Client: The target is UPF0225 protein JI739_15525.

Target sequence: MPSDDSNDPCPCGRSDARARPLPFGRCCGPYLRGDAPAPDAEALMRSRYSAFVRQQPEYLLATWHPSTRPAQLQLEPGLRWLGLEVRRHRSLGADRAEVEFVARSRPRSGAAVRLHERSRFVREDGRWTYVDGDLS

Starting nanobody: QLQLVESGGGLVQPGGSLRLSCEASGFPVSRSVMAWYRQAPGKQRELVAFILSNGSTYYADSVKGRFTISRDNAKNTVYLQMNSLRPEDTAIYYCAKLRTFAGSLDVDYWGKGTPVTVSS

This is the structural model for those sequences.
Amino acid sequence: MPSDDSNDPCPCGRSDARARPLPFGRCCGPYLRGDAPAPDAEALMRSRYSAFVRQQPEYLLATWHPSTRPAQLQLEPGLRWLGLEVRRHRSLGADRAEVEFVARSRPRSGAAVRLHERSRFVREDGRWTYVDGDLS
Amino acid sequence: QLQLVESGGGLVQPGGSLRLSCEASGFPVSRSVMAWYRQAPGKQRELVAFILSNGSTYYADSVKGRFTISRDNAKNTVYLQMNSLRPEDTAIYYCAKLRTFAGSLDVDYWGKGTPVTVSS
């Protein structure tokens, strides 16, 4: 039992079958804690979004494909995340996938920003990693 | 070696115009998300505008309608055209290359900044 999990809605916004938001401890929490790897590309993408919200750069670096991983990652403090909408999860075989989503954020001072991304993921040695994406 | 070099700042009267330039080296601006930020004395740095690789642009509410971000891919340069300047626009303006994942606005690399003073 995740005895210390937050009952707050998961930042990623995933819902159960009754359209109720999943709590963080039953959604992205186990992945961010390292209890298990994300089981598919959508779960990984959602967990990376949650890691941005929760300011966990170590998880982001660990789930970045080595060919594209930045040498270091300093997350912008004061960026407010306003939500995530997953539009499409497309499998390209057992070890490749794309996830299309819209994310909204607000810089410390300024207008809310809406970014649409189609992100690419690969599975190697049983683990999904983020490679890169196309923004629009 | 990534490098961002801003120019075009200076002193201007209220109602005036300036065009800032940001010449990039080490990466193509055409495939990057490029932004302008500013920091006024005693204030936190704030996003002013950005331009996506596909050319779409975004502006802070305080500058919308007065500022225009653009780029020249052949010169690997990003611009900020600033019109109808107000004393409140006084700041150091920074060019930035943004890191692009999951809608992140985290800055990958900052320019050195170019000061703009709007004063009568």

Consultant: All the structures and binding outcomes here are computed predictions, not measurements.

Client: With each chain numbered sequentially, the first trial is G103S in the binder's CDR3. What happens?

Consultant: It ranks far worse than the start. G103 only grazes target W81, A103, S105 and L115, and with serine the binder has no reliable placement. The loop may need glycine's small size or backbone freedom here.

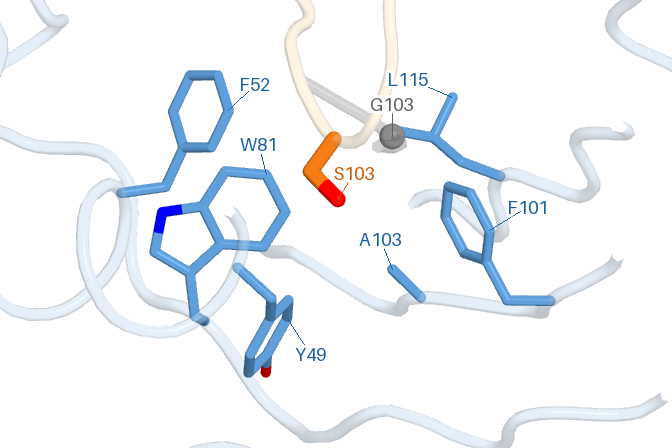
G103S near target W81, A103 and L115, with the old residue gray, the new one orange and target residues blue. The close-ups each come from a single predicted structure, whose polar contacts are dashed; only those that persist from model to model count as bonds in the text.

Client: What about R99D in the same loop?

Consultant: That is a large predicted loss. Binder R99 lies against target W64, P70 and L73, while the aspartate variant yields no trustworthy complex. A short acid is probably a poor substitute for arginine's long hydrocarbon stem on this nonpolar patch.

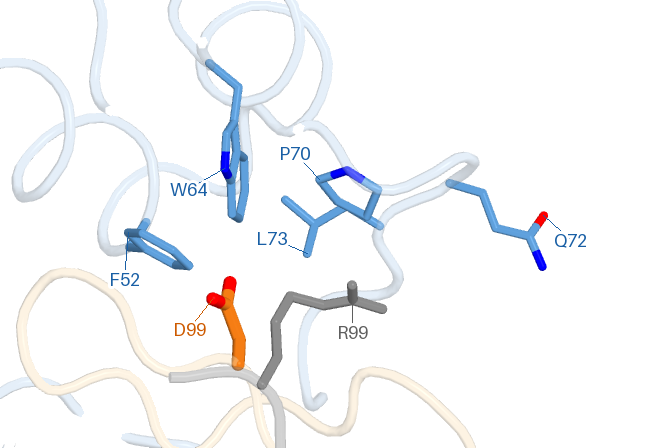
R99D beside target W64, P70 and L73.

Client: And T100Y together with F101K?

Consultant: The pair is predicted to be strongly deleterious, so the start remains the working design. Binder T100 touches target L135, and binder F101 meets target R48, F52 and Y130. The variant cannot be placed with confidence. Tyrosine may crowd the site, or lysine may repel R48, but the effects cannot be separated.

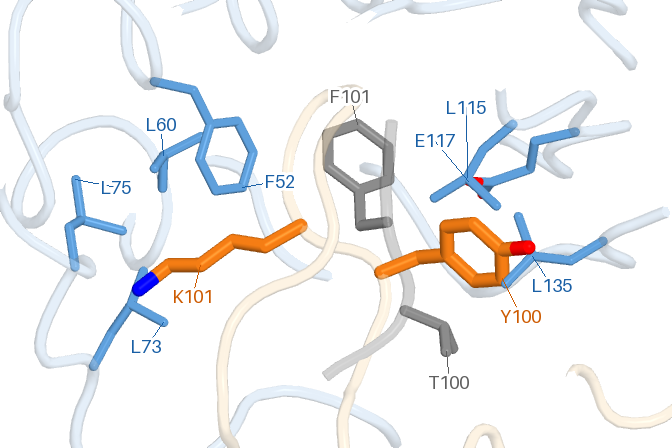
T100Y and F101K laid onto the earlier design's pose, with target F52, E117 and L135.

Client: How does L52I in CDR2 fare when paired with F101G?

Consultant: This ranks better, and both edits enter the working design. Binder residue 52 keeps target S136 and trades L115 for L135. G101 gives up the ring's contacts with target R48, F52 and Y130, and instead hydrogen-bonds to R48 through its backbone. Binder A102 switches its backbone bond from target E117 to Y130, while binder D61 and T100 gain contacts with target A111 and E117, respectively. Losing the ring may let the loop settle differently, though neither edit can take sole credit.

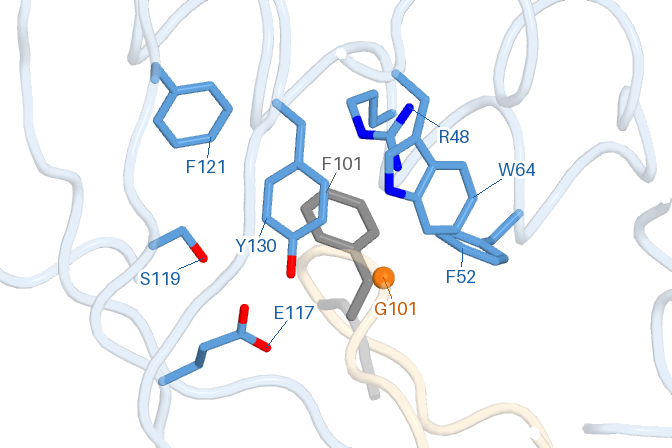
F101G with target R48, F52, E117 and Y130.

Client: What do I52M and T100H do together?

Consultant: They make a far poorer predicted binder, with no dependable bound structure. In the working design, I52 rests on target L135 and S136, while T100 touches target E117 and L135 and hydrogen-bonds to Y130 and the backbone of G133. Histidine may be too large for that network, but methionine could also contribute.

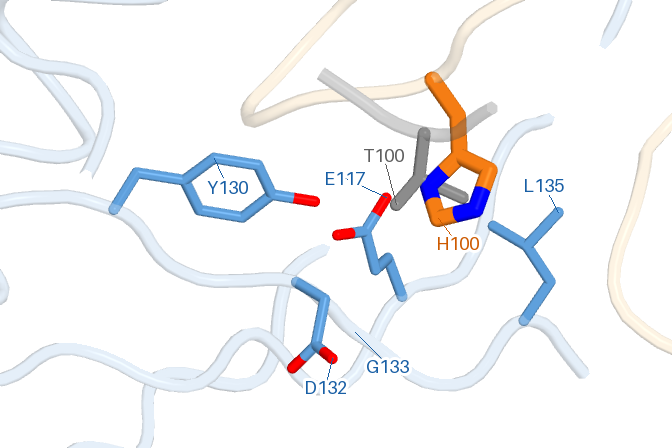
T100H among target E117, Y130, G133 and L135.

Client: How about S104V?

Consultant: It is computed to be highly unfavorable. Serine and valine both contact target F52 and W81, so the local contacts do not explain it. Elsewhere, binder A102 loses its bond to target Y130, and binder D61 and L105 lose target A111 and L135, respectively. Perhaps the branched side chain shifts the binder.

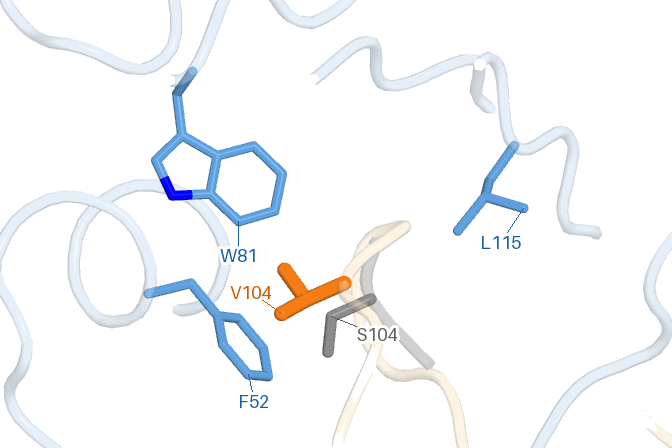
S104V next to target F52, W81 and L115.

Client: What comes of D106I?

Consultant: A predicted gain, which the working design keeps. Aspartate touches only target L73, whereas isoleucine reaches F52, W64, P70 and L73. A hydrocarbon side chain plausibly suits this oily patch better than a charge that prefers water. Binder R99 also gains a hydrogen bond to the target's T68 backbone, and binder T100 gains one to target E117, although T100 and A102 each lose a bond to target Y130.

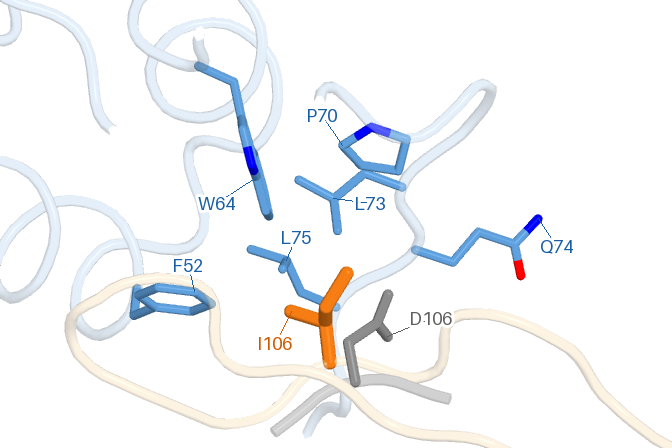
D106I with target F52, W64, P70 and L73.

Client: And G101L?

Consultant: It ranks far worse. Leucine contacts target F52, L60 and W64, but glycine's backbone bond to target R48 disappears, and binder A102 leaves target Y130. The added nonpolar contact apparently cannot make up for disturbing the loop.

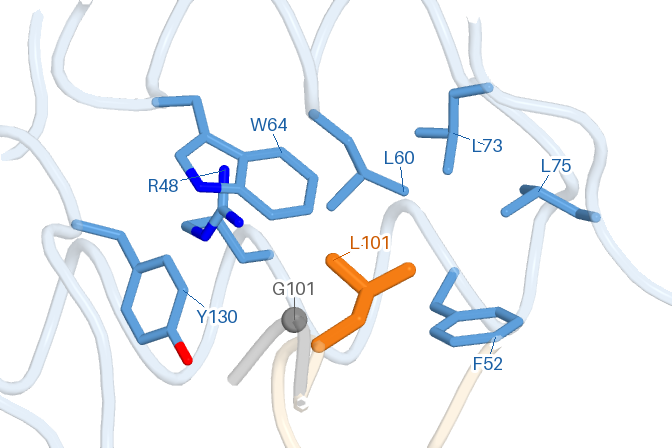
G101L amid target R48, F52, L60 and W64.

Client: What is the result for A102K?

Consultant: The predicted loss is large. Alanine touches target Y130, and lysine extends this to the target's M45, R48, Y49 and F101. However, binder G101 loses its bond to R48. Placing a positive charge among aromatic rings and beside an arginine probably costs more than the contacts return.

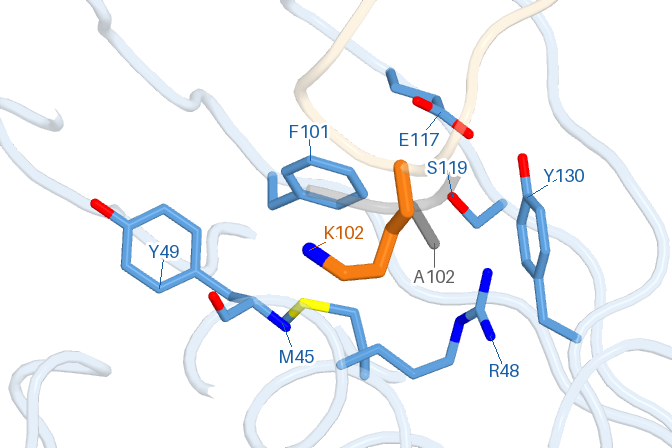
A102K surrounded by target M45, R48, Y49, F101 and Y130.

Client: How does G103N compare with the working design?

Consultant: It is a poorer predicted binder. Glycine only brushes a largely nonpolar pocket, while asparagine presses on target Y49 and F52, and binder I106 loses target W64 and P70. As with serine, the likely lesson is that this spot does not readily take a polar side chain.

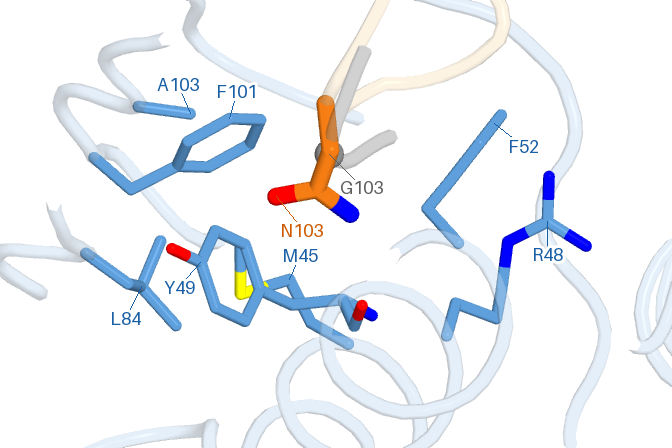
G103N near target M45, Y49 and F52.

Client: What about R99H combined with G101M?

Consultant: Together they are predicted to be strongly deleterious. Histidine contacts target W64 in place of arginine's hold on T68 and P70. Methionine lies against target R48, F52 and Y130 but lacks glycine's backbone bond to R48. Both positions lose a hydrogen bond, so either edit could be responsible.

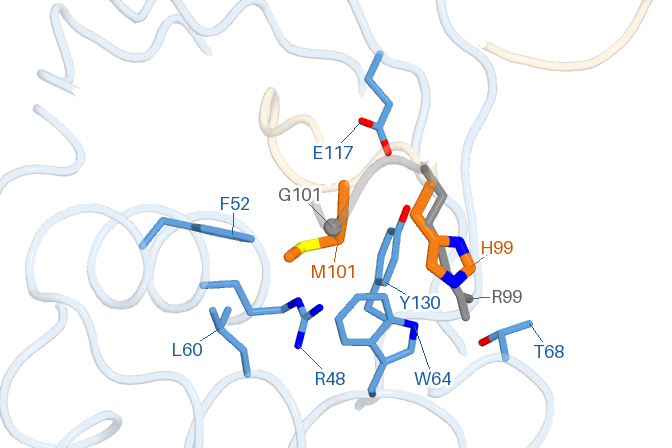
R99H and G101M with target R48, F52, W64 and T68.

Client: And R99P by itself?

Consultant: That ranks far worse. Proline touches target W64 but gives up the T68 backbone bond and the P70 contact. Binder T100 loses target E117, and binder Y58 loses its bond to target A111, even as binder G101 gains backbone bonds to target E117 and Y130. Arginine's reach and hydrogen bonding seem to matter, and proline may also bend the loop.

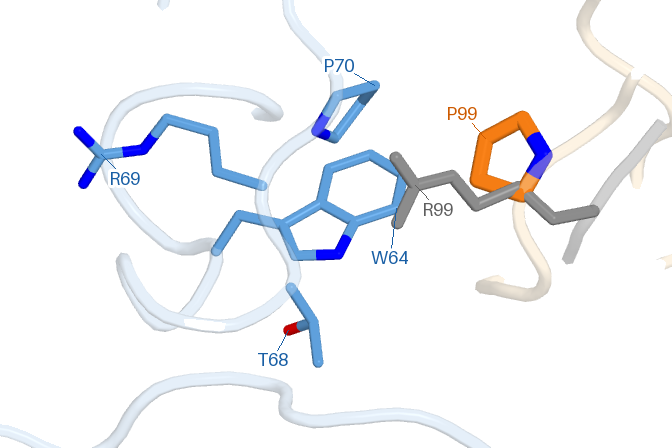
R99P beside target W64, T68 and P70.

Client: Back in CDR2, what does I52Y do?

Consultant: It is computed to be unfavorable. Isoleucine sits against target L135 and S136, whereas tyrosine merely skims target V113 and R114. The ring appears not to fit where the compact aliphatic side chain does.

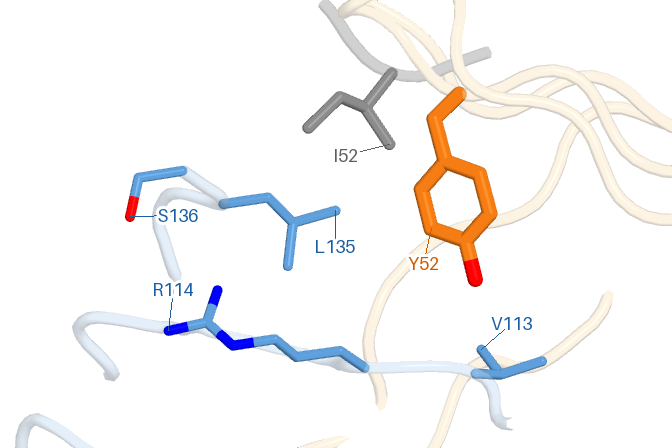
I52Y with target V113, R114, L135 and S136.

Client: How does G101D fare?

Consultant: It ranks worse. Aspartate forms a salt bridge with target R48 and touches F52, W64 and Y130, but the backbone bond to R48 goes. Binder A102 also loses target Y130, and binder Y58 its bond to target A111. Charge pairing may explain why the loss is milder than with leucine, yet glycine still seems to seat the loop best.

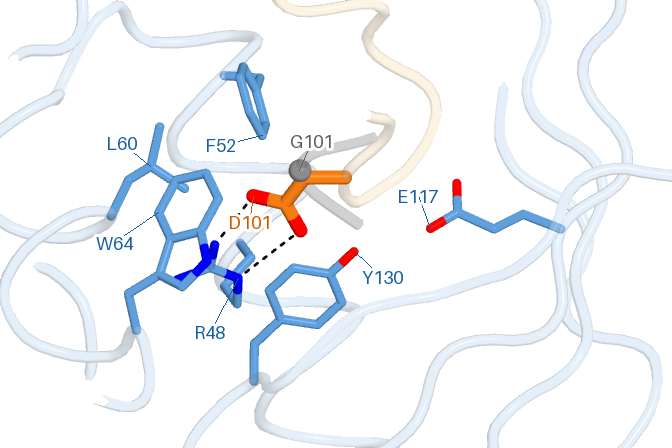
G101D near target R48, F52, W64 and Y130.

Client: What happens with I106Y?

Consultant: The result is a predicted loss. Tyrosine retains target W64, P70 and L73 but misses F52, which isoleucine reaches. A flat ring with a polar tip may match this patch less closely than a branched hydrocarbon.

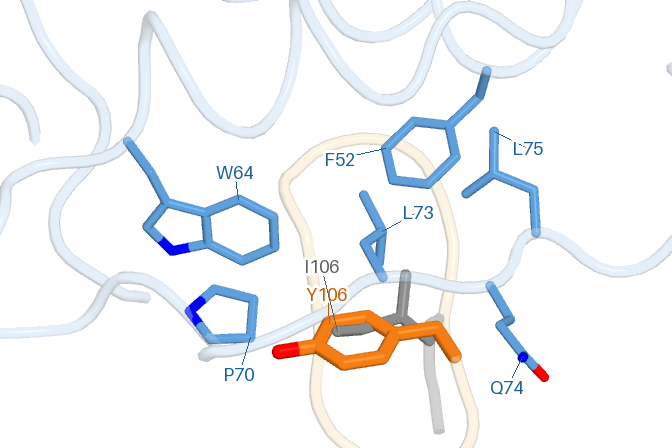
I106Y alongside target F52, W64, P70 and L73.

Client: And T100S?

Consultant: This edit is predicted to be beneficial and joins the working design. Threonine rests against target E117 and hydrogen-bonds to it, while bonding to target Y130 through its backbone. Serine bonds to both with its side chain. Binder A102 gains target M45, though binder I106 loses target P70. Dropping the methyl group may free the hydroxyl to reach both partners.

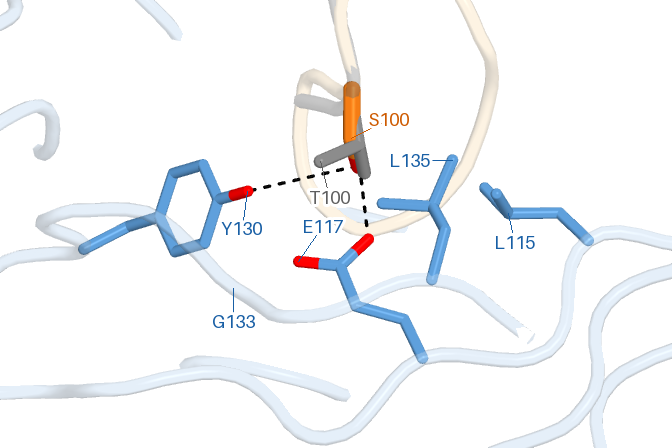
T100S with target E117, Y130 and L135.

Client: Which design is best overall?

Consultant: The one carrying L52I, T100S, F101G and D106I. It ranks far better than the start, and its interface is predicted with confidence.

Final sequence: QLQLVESGGGLVQPGGSLRLSCEASGFPVSRSVMAWYRQAPGKQRELVAFIISNGSTYYADSVKGRFTISRDNAKNTVYLQMNSLRPEDTAIYYCAKLRSGAGSLIVDYWGKGTPVTVSS

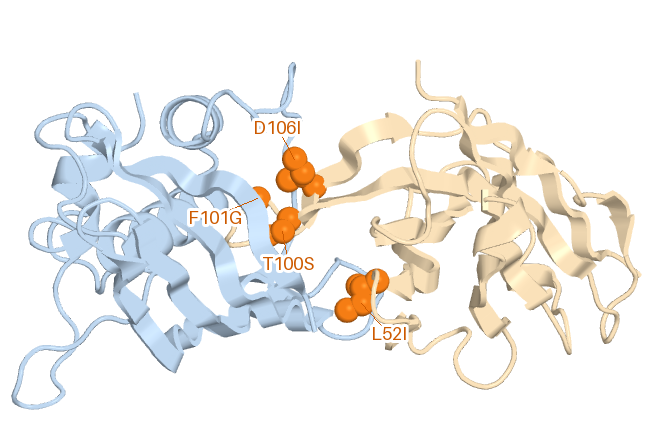
The whole final complex, with the target pale blue, the binder pale orange and side chains that differ from the start as orange spheres.

Client: So what does this target want from a binder?

Consultant: The predictions favor a CDR3 with small residues at its center. Binder S100 offers a hydroxyl to target E117 and Y130, and G101 offers its backbone to target R48. Binder A102 fits against target M45 and Y130, position 103 stays glycine, and S104 meets target F52 and W81. Larger side chains are favored on either side: arginine at 99 for target T68 and P70, and a branched hydrophobe at 106 for target F52, W64 and L73.

In CDR2, the predictions favor a compact aliphatic residue at 52 against target L135 and S136. Binder Q44, E46, F50, Y58, D61 and L105 add contacts along the target stretch from R108 to L115, but no trial tests alternatives there.

They argue against replacing binder R99, putting tyrosine at 52 or 106, or enlarging residues 101 to 104, where even extra contacts or a salt bridge come with poorer predicted binding.